The binder covers a surface of the nickel metallochaperone HypA, from unclassified Acidobacteriota, that consists of one face of a helix and the strands beside it. Acidic side chains lie among hydrophobic ones along the helix, and the strands offer a similar mixture. The binder is an antibody Fv.

Target sequence: MHELSLAAGILDIVRQHVQVSQAGRVRAVRVRVGEAAGVVPDSLDFCFDAIVIDTPFAAAFLEIDHVAGDVLQVVDVELDDAMEATA

Starting design: VH: EVQLQQSGPGLVKPSQTLSLTCAISGDSVDSDNTAWNWIRQSPSRGLEWLGRTPILGRVINDYAVSVKSRITINPDTSKNQFSLQLNSVTPEDTAVYYCARYAQVSNPDGSANTLDVWGQGTMVTVSS VL: QAVVTQPASVSGSPGQSITISCTGTSSDVRLFKFISWYQQHPGKAPKLIIYEVSNRPSGISYRFSGSKSGNTASLTISGLQAEDEANYYCSSGKNSPSFGGGTKVTVL

Modelled complex:
């Protein structure tokens, strides 16, 4: 369940950057995942998709950029239509 | 090879519950990074996704808004199958029902983020 | 959610190429990252032929290709053969797909 806790952490960061009234507009959540981070990207992706079910973020999905090092970072959040947010 | 085998009655009376079962071979209903889906197909609505059951420590249900008040999908790990129950059916629920596997794998050797294996379909007619 | 539309029918002669369009509404084109195409012969279940816009699963002929531009995804069937006569469906969306109305391909 390591990836489940990480996915929840990513969603918390998204909550901090997006007004609650705009949660339904969140689409791509871009994250960097390092090869040395001890994260299985497919499991992280699956966990994120599951935790957004029945939440205001139900249309959101991860875009995972694979990088070197021990990194797990939310880079930005793309919104439908108008507003870009950065982490 | 993953195969999905459907079973269940093909005729249901209005107001009753439609019940179907999908048996899985070559994979497990609780496999990592998979989710198990029901889809239906009718001339009037075409292909319509009904719901899925990802399992993540516990069963999670994700249902289409159009049927959410009437649908239940249950995995059964002991029998390696999953079911569909649709309550209070009307003739508008007449359709061919399919179960399907969703695979969430991003490696280059397999299907990803799609419904890659389908059951054979069960024609269900709702009529008095 | 994204709604996609397809032409009702497309026809071609053996050996030709045909293209089937799948067009989404302008309000949510971001879901076009997850376009799949399915082939369905009469009486059979849908069969996956393209996923994530342009990828072919193992065992699918190179004659099938997918692409997108803007809010339109396209399936191209080259070297059209009699067995390609079927209904073709696109879907949009990752976990809760919306299906197009389907396109009947007729091989003349």
């Amino acid at each position: 369940m390591h990836e489940l806790s990480l996915a929840a952490g990513i969603l918390d960061i998204v909550r901090q950057h997006v007004q609650v009234s705009q949660a339904g507009r969140v689409r791509a959540v871009r994250v960097r995942v390092g090869e040395a981070a001890g994260v299985v990207p497919d499991s992280l992706d699956f966990c994120f998709d599951a935790i957004v079910i029945d939440t205001p973020f139900a249309a959101a999905f991860l875009e995972i950029d694979h990088v070197a090092g021990d990194v797990l970072q939310v880079v930005d959040v793309e919104l439908d239509d108008a507003m870009e947010a950065t982490a | 090879e993953v195969q999905l085998q459907q079973s269940g009655p093909g005729l249901v009376k209005p107001s009753q519950t439609l019940s179907l079962t999908c048996a899985i071979s070559g994979d497990s209903v609780d496999s990592d990074n998979t989710a198990w889906n029901w889809i239906r197909q009718s001339p009037s609505r075409g292909l319509e996704w009904l719901g899925r059951t990802p399992i993540l420590g516990r069963v999670i249900n994700d249902y289409a808004v159009s049927v959410k008040s009437r649908i239940t999908i249950n995995p059964d790990t002991s029998k390696n199958q999953f079911s569909l129950q649709l309550n209070s059916v009307t003739p508008e629920d007449t359709a061919v029902y399919y179960c399907a596997r969703y695979a969430q794998v991003s490696n280059p050797d397999g299907s990803a983020n799609t419904l890659d294996v389908w059951g054979q379909g069960t024609m269900v007619t709702v009529s008095s | 959610q994204a709604v996609v539309t397809q032409p009702a029918s497309v026809s071609g002669s053996p050996g030709q190429s045909i293209t089937i369009s799948c067009t989404g509404t302008s309000s949510d084109v971001r879901l076009f990252k997850f376009i799949s195409w399915y082939q369905q012969h009469p009486g059979k279940a849908p069969k996956l032929i393209i996923y994530e816009v342009s990828n072919r699963p193992s065992g699918i002929s190179y004659r099938f290709s997918g692409s997108k531009s803007g809010n339109t995804a396209s399936l191209t069937i080259s070297g059209l053969q009699a067995e390609d006569e079927a209904n073709y469906y696109c879907s949009s969306g990752k976990n809760s797909p919306s299906f197009g109305g389907g396109t009947k391909v007729t091989v003349l």

Binder residues carry H: for the heavy chain or L: for the light chain, numbered sequentially along each, and target residues have no prefix. Every structure and outcome here is a computer prediction, and none is an experimental measurement.

At the start, heavy-chain loops gather around Phe46 on the helix, CDR-L3 meets Asp45 and Asp49, and CDR-L1 reaches Phe61, Glu63 and Glu78 on the strands. Each variant is built on the best design so far and compared with it.

Variant 1 changes H:Asn33 to His and H:Ile55 to Gly. The asparagine rests against Phe46, which the isoleucine only grazes. The variant is predicted to bind more weakly. It has no reliable pose, so its contacts cannot be read and neither mutation can be singled out.

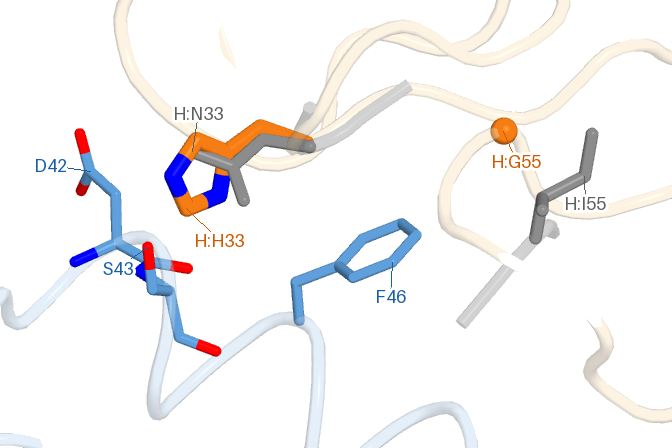
H:Asn33 to His and H:Ile55 to Gly, overlaid on the earlier pose near Asp42, Ser43 and Phe46, with old side chains gray, new ones orange and target residues blue. Each close-up shows one of several predicted models, with close polar atoms joined by dashes; some don't hold up in repeat predictions, and the text doesn't count them.

Variant 2 combines H:Asn33 to Asp, H:Asn113 to Gly and L:Ser27 to Asp. H:Asn33 lies on Phe46, while the other two just brush Asp45 and Asp81, respectively. Predicted binding is much weaker, and the model cannot place the binder with confidence. Adding negative charge near an already acidic surface may contribute.

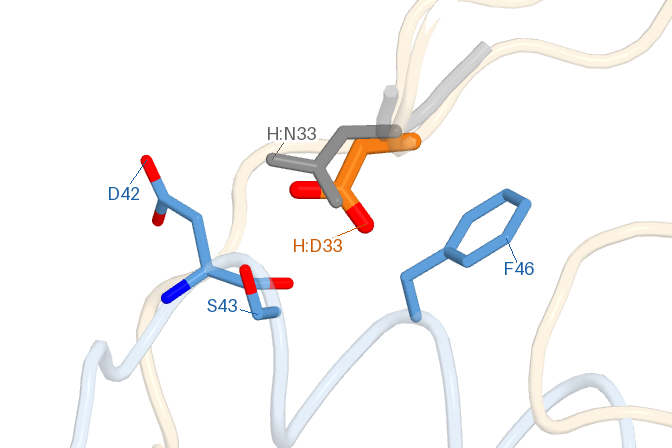
H:Asn33 to Asp, overlaid on the earlier pose beside Asp42, Ser43 and Phe46.

Variant 3 changes H:Ser111 to Tyr, at a CDR-H3 position with no lasting target contact. The calculation strongly disfavors it. No dependable pose emerges to explain why, though the loop in its present form may be unable to accommodate a large ring.

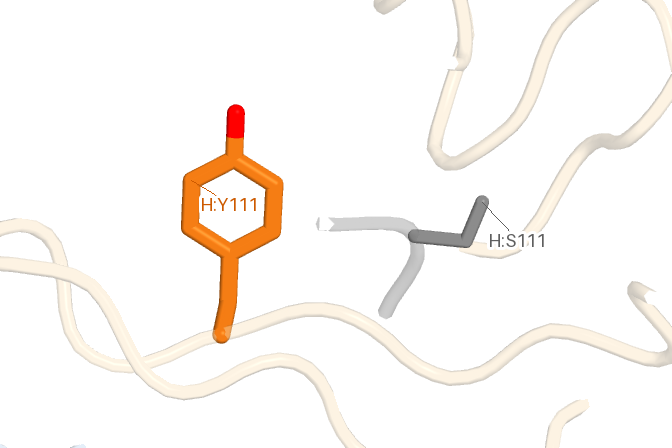
H:Ser111 to Tyr, overlaid on the earlier pose, with no target residue close enough to draw.

Variant 4 carries H:Asn33 to Trp, L:Arg30 to Tyr and L:Phe34 to Met. The original residues touch Phe46, form a salt bridge with Glu78 and lie against Phe61, respectively. It ranks far worse, with an uncertain pose. Both the helix side and the strand side are altered, so the cost cannot be traced to either.

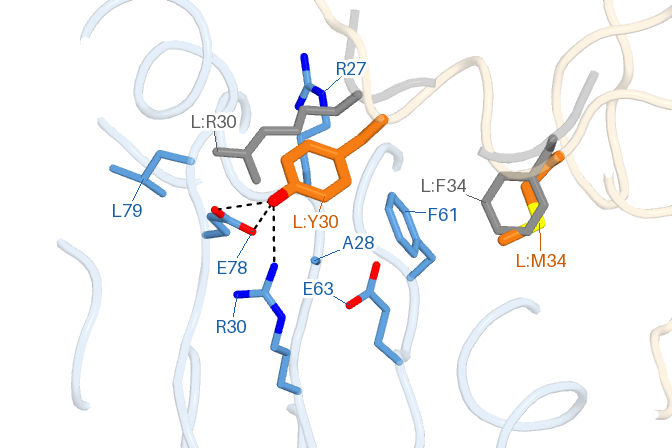
L:Arg30 to Tyr and L:Phe34 to Met, near the target's Arg27, Phe61, Glu63 and Glu78.

Variant 5 makes H:Asn33 to Gly, H:Gly57 to Ala and L:Arg30 to Val. H:Asn33 contacts Phe46, H:Gly57 has no steady partner, and L:Arg30 pairs with Glu78. The modelled interaction gets much weaker, and no trustworthy pose remains. Two contacting side chains are removed or shortened, but their separate effects are unknown.

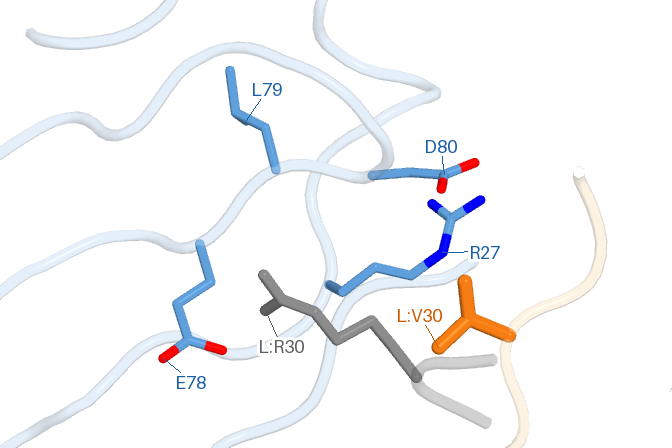
L:Arg30 to Val, overlaid on the earlier pose near the target's Arg27, Glu78 and Asp80.

Variant 6 introduces H:Ser106 to Tyr, L:Ser27 to Tyr and L:Asp28 to Lys. H:Ser106 hydrogen-bonds to Asp42, and L:Ser27 skims Asp81. L:Asp28 forms a salt bridge with the target's Arg27 while sitting against the like-charged Asp80. This combination is predicted to bind far more weakly. Its placement is unresolved, leaving added bulk and charge reversal both as possible causes.

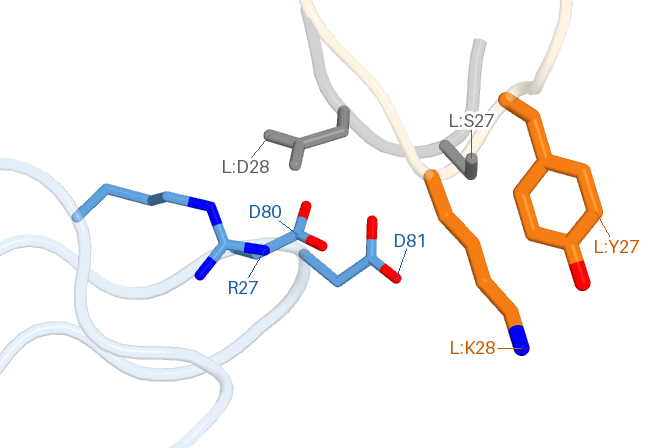
L:Asp28 to Lys and L:Ser27 to Tyr, overlaid on the earlier pose by the target's Arg27, Asp80 and Asp81.

Variant 7 changes H:Gln104 to Pro and H:Ser111 to Thr, both in CDR-H3. The glutamine hydrogen-bonds to Asp45 and Asp49 and leans on Phe46, while the serine makes no consistent contact. The calculation favors the pair, and both mutations are carried forward.

H:Thr111 now sits against Pro41, Asp42 and Asp45, whereas H:Pro104 only grazes Asp42. H:Ser106 loses its hydrogen bonds to Asp42, and H:Asn33 gains one to Ser43. Proline restricts the backbone, so it may settle the loop in a shape that brings position 111 to the helix, although neither mutation is tested alone.

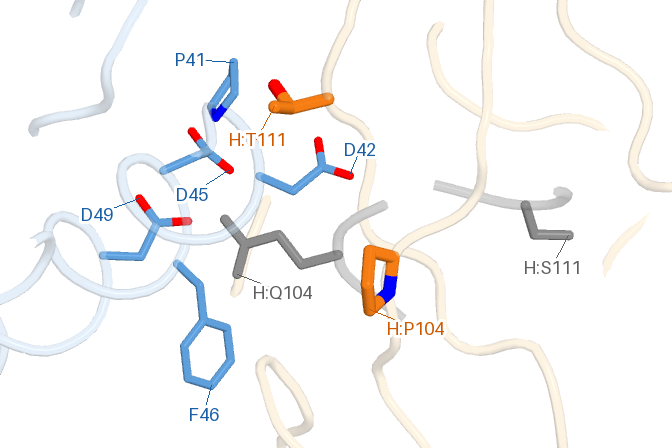
H:Gln104 to Pro and H:Ser111 to Thr, with Pro41, Asp42, Asp45, Phe46 and Asp49.

Variant 8 changes H:Pro54 to Leu in CDR-H2. In the best design so far, this proline touches Phe46, Ala50 and Ile53. Predicted binding is stronger, and the leucine is kept. It contacts only Phe46, while neighboring H:Leu56 leaves Phe46 and Ala50 and reaches Leu4. The contacts do not clearly explain the gain, but a flexible hydrophobic side chain may fit the aromatic ring better.

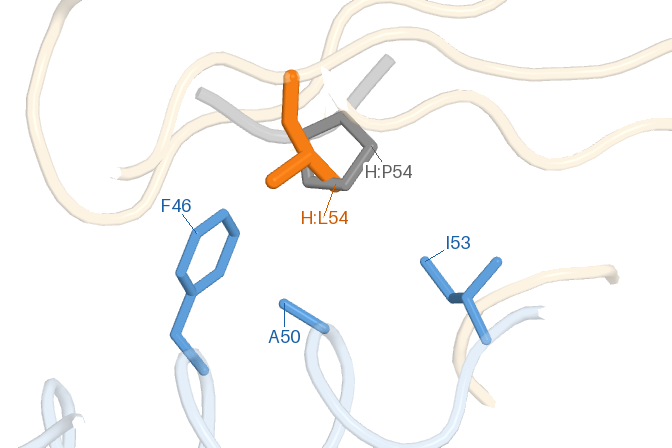
H:Pro54 to Leu, beside Phe46, Ala50 and Ile53.

Variant 9 combines H:Thr34 to Tyr, H:Ala35 to Leu and L:Asp28 to Glu. The two heavy-chain residues sit at the fringe of Phe46, and L:Asp28 now only brushes Asp80 and Asp81. The variant ranks far worse and has no reliable pose. Larger side chains may crowd the space around Phe46, though the light-chain mutation could also matter.

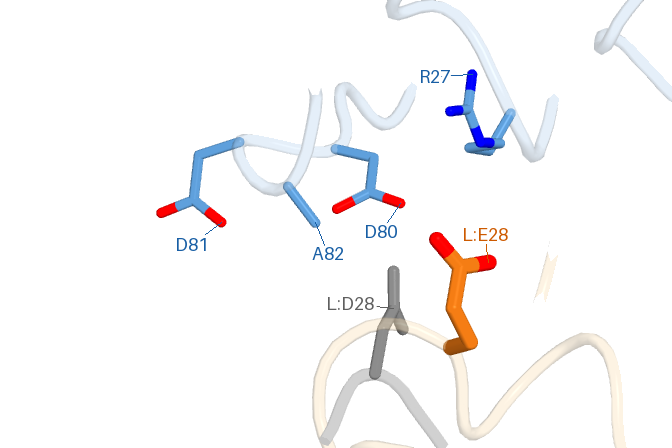
L:Asp28 to Glu, near the target's Arg27, Asp80 and Asp81.

Variant 10 carries H:Asn33 to Ile, H:Thr34 to Met and L:Asn95 to Tyr. H:Asn33 hydrogen-bonds to Ser43 and rests on Phe46, H:Thr34 grazes Phe46, and L:Asn95 hydrogen-bonds to Asp49. The modelled interaction gets much weaker.

The pose shifts. L:Tyr95 lies against Phe46 and Asp49, but the new heavy-chain side chains hardly engage the target. Both asparagine hydrogen bonds disappear, as do the salt bridge from H:Lys68 to Asp54 and the contact between H:Thr111 and Asp42. New packing elsewhere apparently fails to make up for these losses.

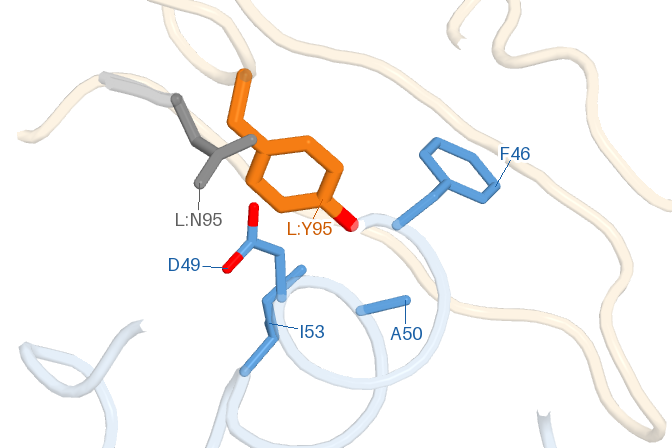
L:Asn95 to Tyr, with Phe46, Asp49, Ala50 and Ile53.

Variant 11 changes L:Ser26 to Asn, at a CDR-L1 position that has no steady hold on the target. Predicted binding is essentially unchanged, and the mutation is not kept. The asparagine also finds no partner, and contacts elsewhere shift only a little, as expected for a mild substitution outside the interface.

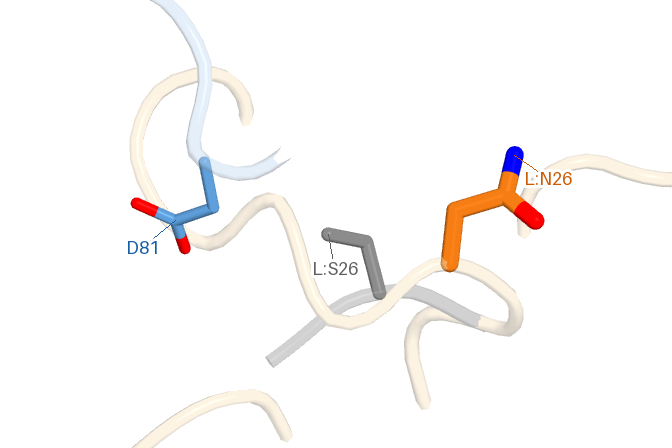
L:Ser26 to Asn, with Asp81.

Variant 12 changes L:Phe34 to Leu, replacing the ring that lies against Phe61. It is strongly disfavored by the calculation. The leucine makes no stable target contact. L:Leu31 meets Phe61 instead, and H:Lys68 loses its salt bridge to Asp54. Hydrophobicity alone seems insufficient here, and the reach and flat face of phenylalanine probably matter.

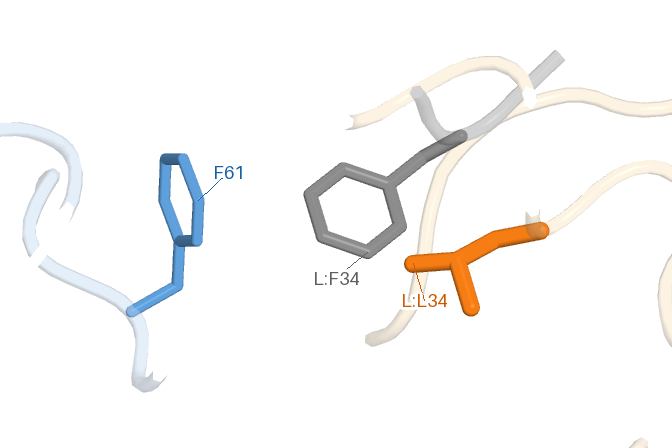
L:Phe34 to Leu, next to Phe61.

Variant 13 makes H:Asn33 to His on its own. The asparagine hydrogen-bonds to Ser43 and packs against Ser43 and Phe46. The variant is predicted to bind more weakly. Histidine keeps these contacts, while H:Ala35 gains packing on Phe46 and H:Asn113 a hydrogen bond to Asp45. The contacts therefore do not explain the loss, though the smaller amide may simply fit more comfortably.

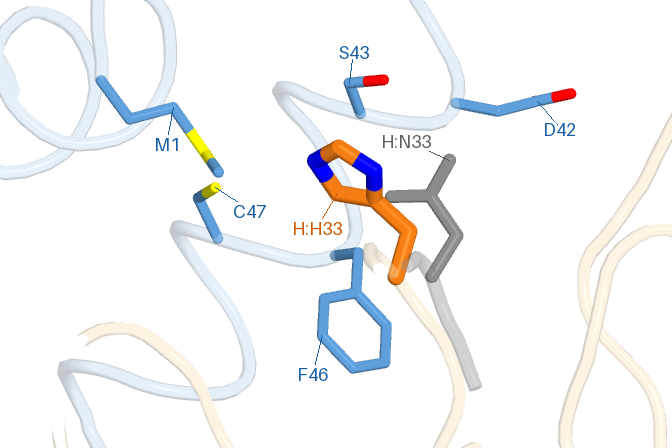
H:Asn33 to His, near Asp42, Ser43, Phe46 and Cys47.

Variant 14 changes L:Arg30 to Glu. The arginine forms a salt bridge with Glu78 but also lies near the target's own Arg30. The variant ranks about the same, so arginine stays. The glutamate rests against the target's Arg27 and comes close to the like-charged Glu63 and Glu78. Because this patch carries both charges, either side chain probably meets a mix of attraction and repulsion.

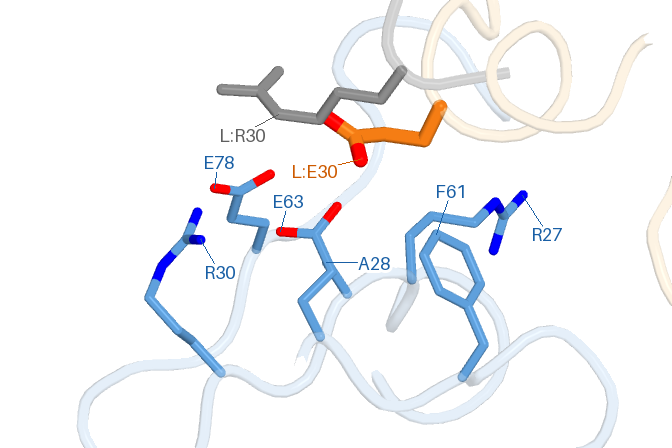
L:Arg30 to Glu, among the target's Arg27, Arg30, Glu63 and Glu78.

Variant 15 changes L:Asp28 to Val, where the aspartate makes only glancing contact with Asp80 and Asp81. Predicted binding is weaker. Valine has no lasting contact, and so small a change at the interface says little about the cause. The aspartate may help to shape CDR-L1.

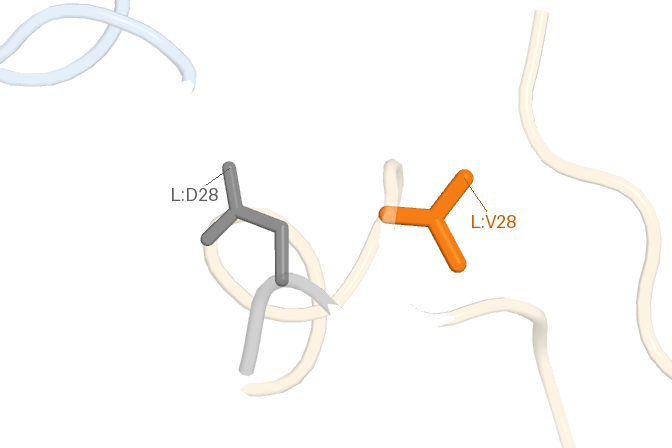
L:Asp28 to Val, with the earlier binder overlaid on the new pose and no target residue close enough to draw.

Variant 16 pairs H:Leu54 to Glu with L:Phe34 to Gly. The leucine contacts Phe46, and the phenylalanine contacts Phe61. It ranks far worse, and the model settles on no clear pose. Losing the light-chain ring could be enough, given variant 12, and a charge beside Phe46 may add to the cost.

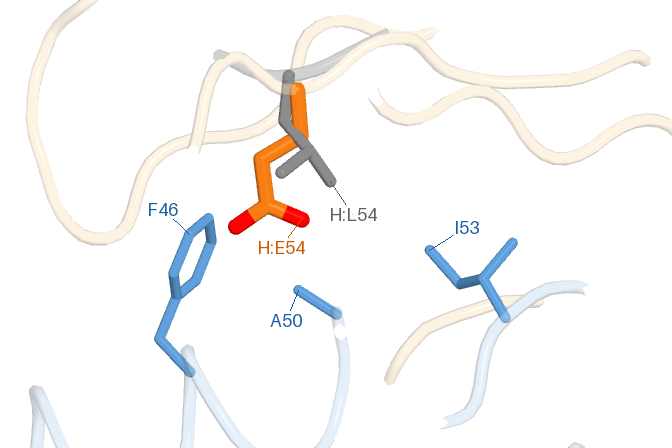
H:Leu54 to Glu, overlaid on the earlier pose by Phe46, Ala50 and Ile53.

Variant 17 combines H:Thr111 to Tyr, H:Asn113 to Phe and L:Ser96 to Arg. The threonine at this stage rests on Asp42, the asparagine grazes Phe46, and the serine has no steady partner. The variant is predicted to bind more tightly, and all three mutations are kept.

H:Tyr111 spreads over Pro41, Asp42, Asp45 and Ile64 and hydrogen-bonds to Asp45. H:Phe113 lies against Asp42, Asp45 and Phe46, while L:Arg96 only brushes Ile53 and Ala58. H:Leu56 leaves Leu4, and the salt bridge from H:Lys68 to Asp54 is lost. Broader coverage of the helix is a plausible reason for the gain, but no mutation is isolated. Tyrosine at position 111 was strongly disfavored in variant 3, so its value seems to depend on its surroundings, perhaps H:Pro104 or H:Phe113.

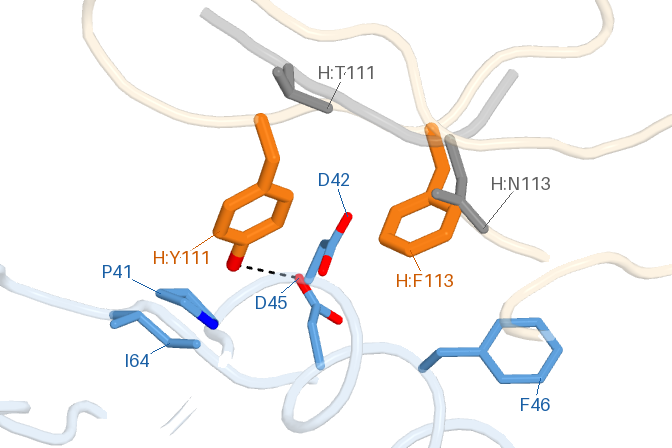
H:Thr111 to Tyr and H:Asn113 to Phe, with Pro41, Asp42, Asp45, Phe46 and Ile64.

Variant 17 is the best design overall. It ranks far better than the start, and its interface is predicted with confidence. Relative to the start, it carries H:Pro54 to Leu, H:Gln104 to Pro, H:Ser111 to Tyr, H:Asn113 to Phe and L:Ser96 to Arg.

Final design: VH: EVQLQQSGPGLVKPSQTLSLTCAISGDSVDSDNTAWNWIRQSPSRGLEWLGRTLILGRVINDYAVSVKSRITINPDTSKNQFSLQLNSVTPEDTAVYYCARYAPVSNPDGYAFTLDVWGQGTMVTVSS VL: QAVVTQPASVSGSPGQSITISCTGTSSDVRLFKFISWYQQHPGKAPKLIIYEVSNRPSGISYRFSGSKSGNTASLTISGLQAEDEANYYCSSGKNRPSFGGGTKVTVL

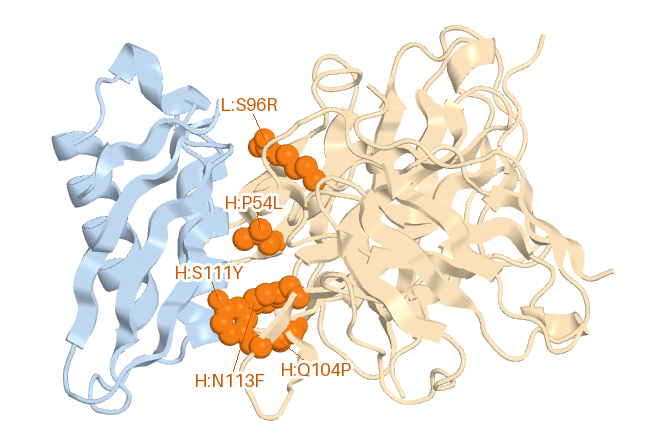
The whole final complex, with the target pale blue, the binder pale orange and side chains that differ from the start as orange spheres.

The predictions favor a binder that surrounds Phe46 with hydrophobic side chains and sets an aromatic ring against Phe61. H:Leu54, H:Ala35 and H:Phe113 serve the first site, with H:Leu56 on neighboring Cys47, and L:Phe34 serves the second. Tyrosine at H:111 suits the stretch from Pro41 to Asp45, offering both a broad surface and a hydroxyl, but it is favored only in the remodelled loop with H:Pro104 and H:Phe113.

Polar partners complete the modelled interface. The small amide of H:Asn33 hydrogen-bonds to Ser43, and L:Asn95 does the same with Asp49. L:Lys94 forms salt bridges with Asp45 and Asp49, although it is never varied. The sign of the charge at L:30 appears to matter little.

The calculations argue against shrinking L:Phe34, putting histidine at H:33 or putting valine at L:28. Every variant that replaces H:Asn33 ranks worse, as do those that enlarge H:Thr34 or H:Ala35 or put a charge at H:54, though most of that evidence comes from combined mutations. Bulk is best added where the loop can bring it onto the helix without disturbing the contacts at Ser43, Phe46 and Phe61.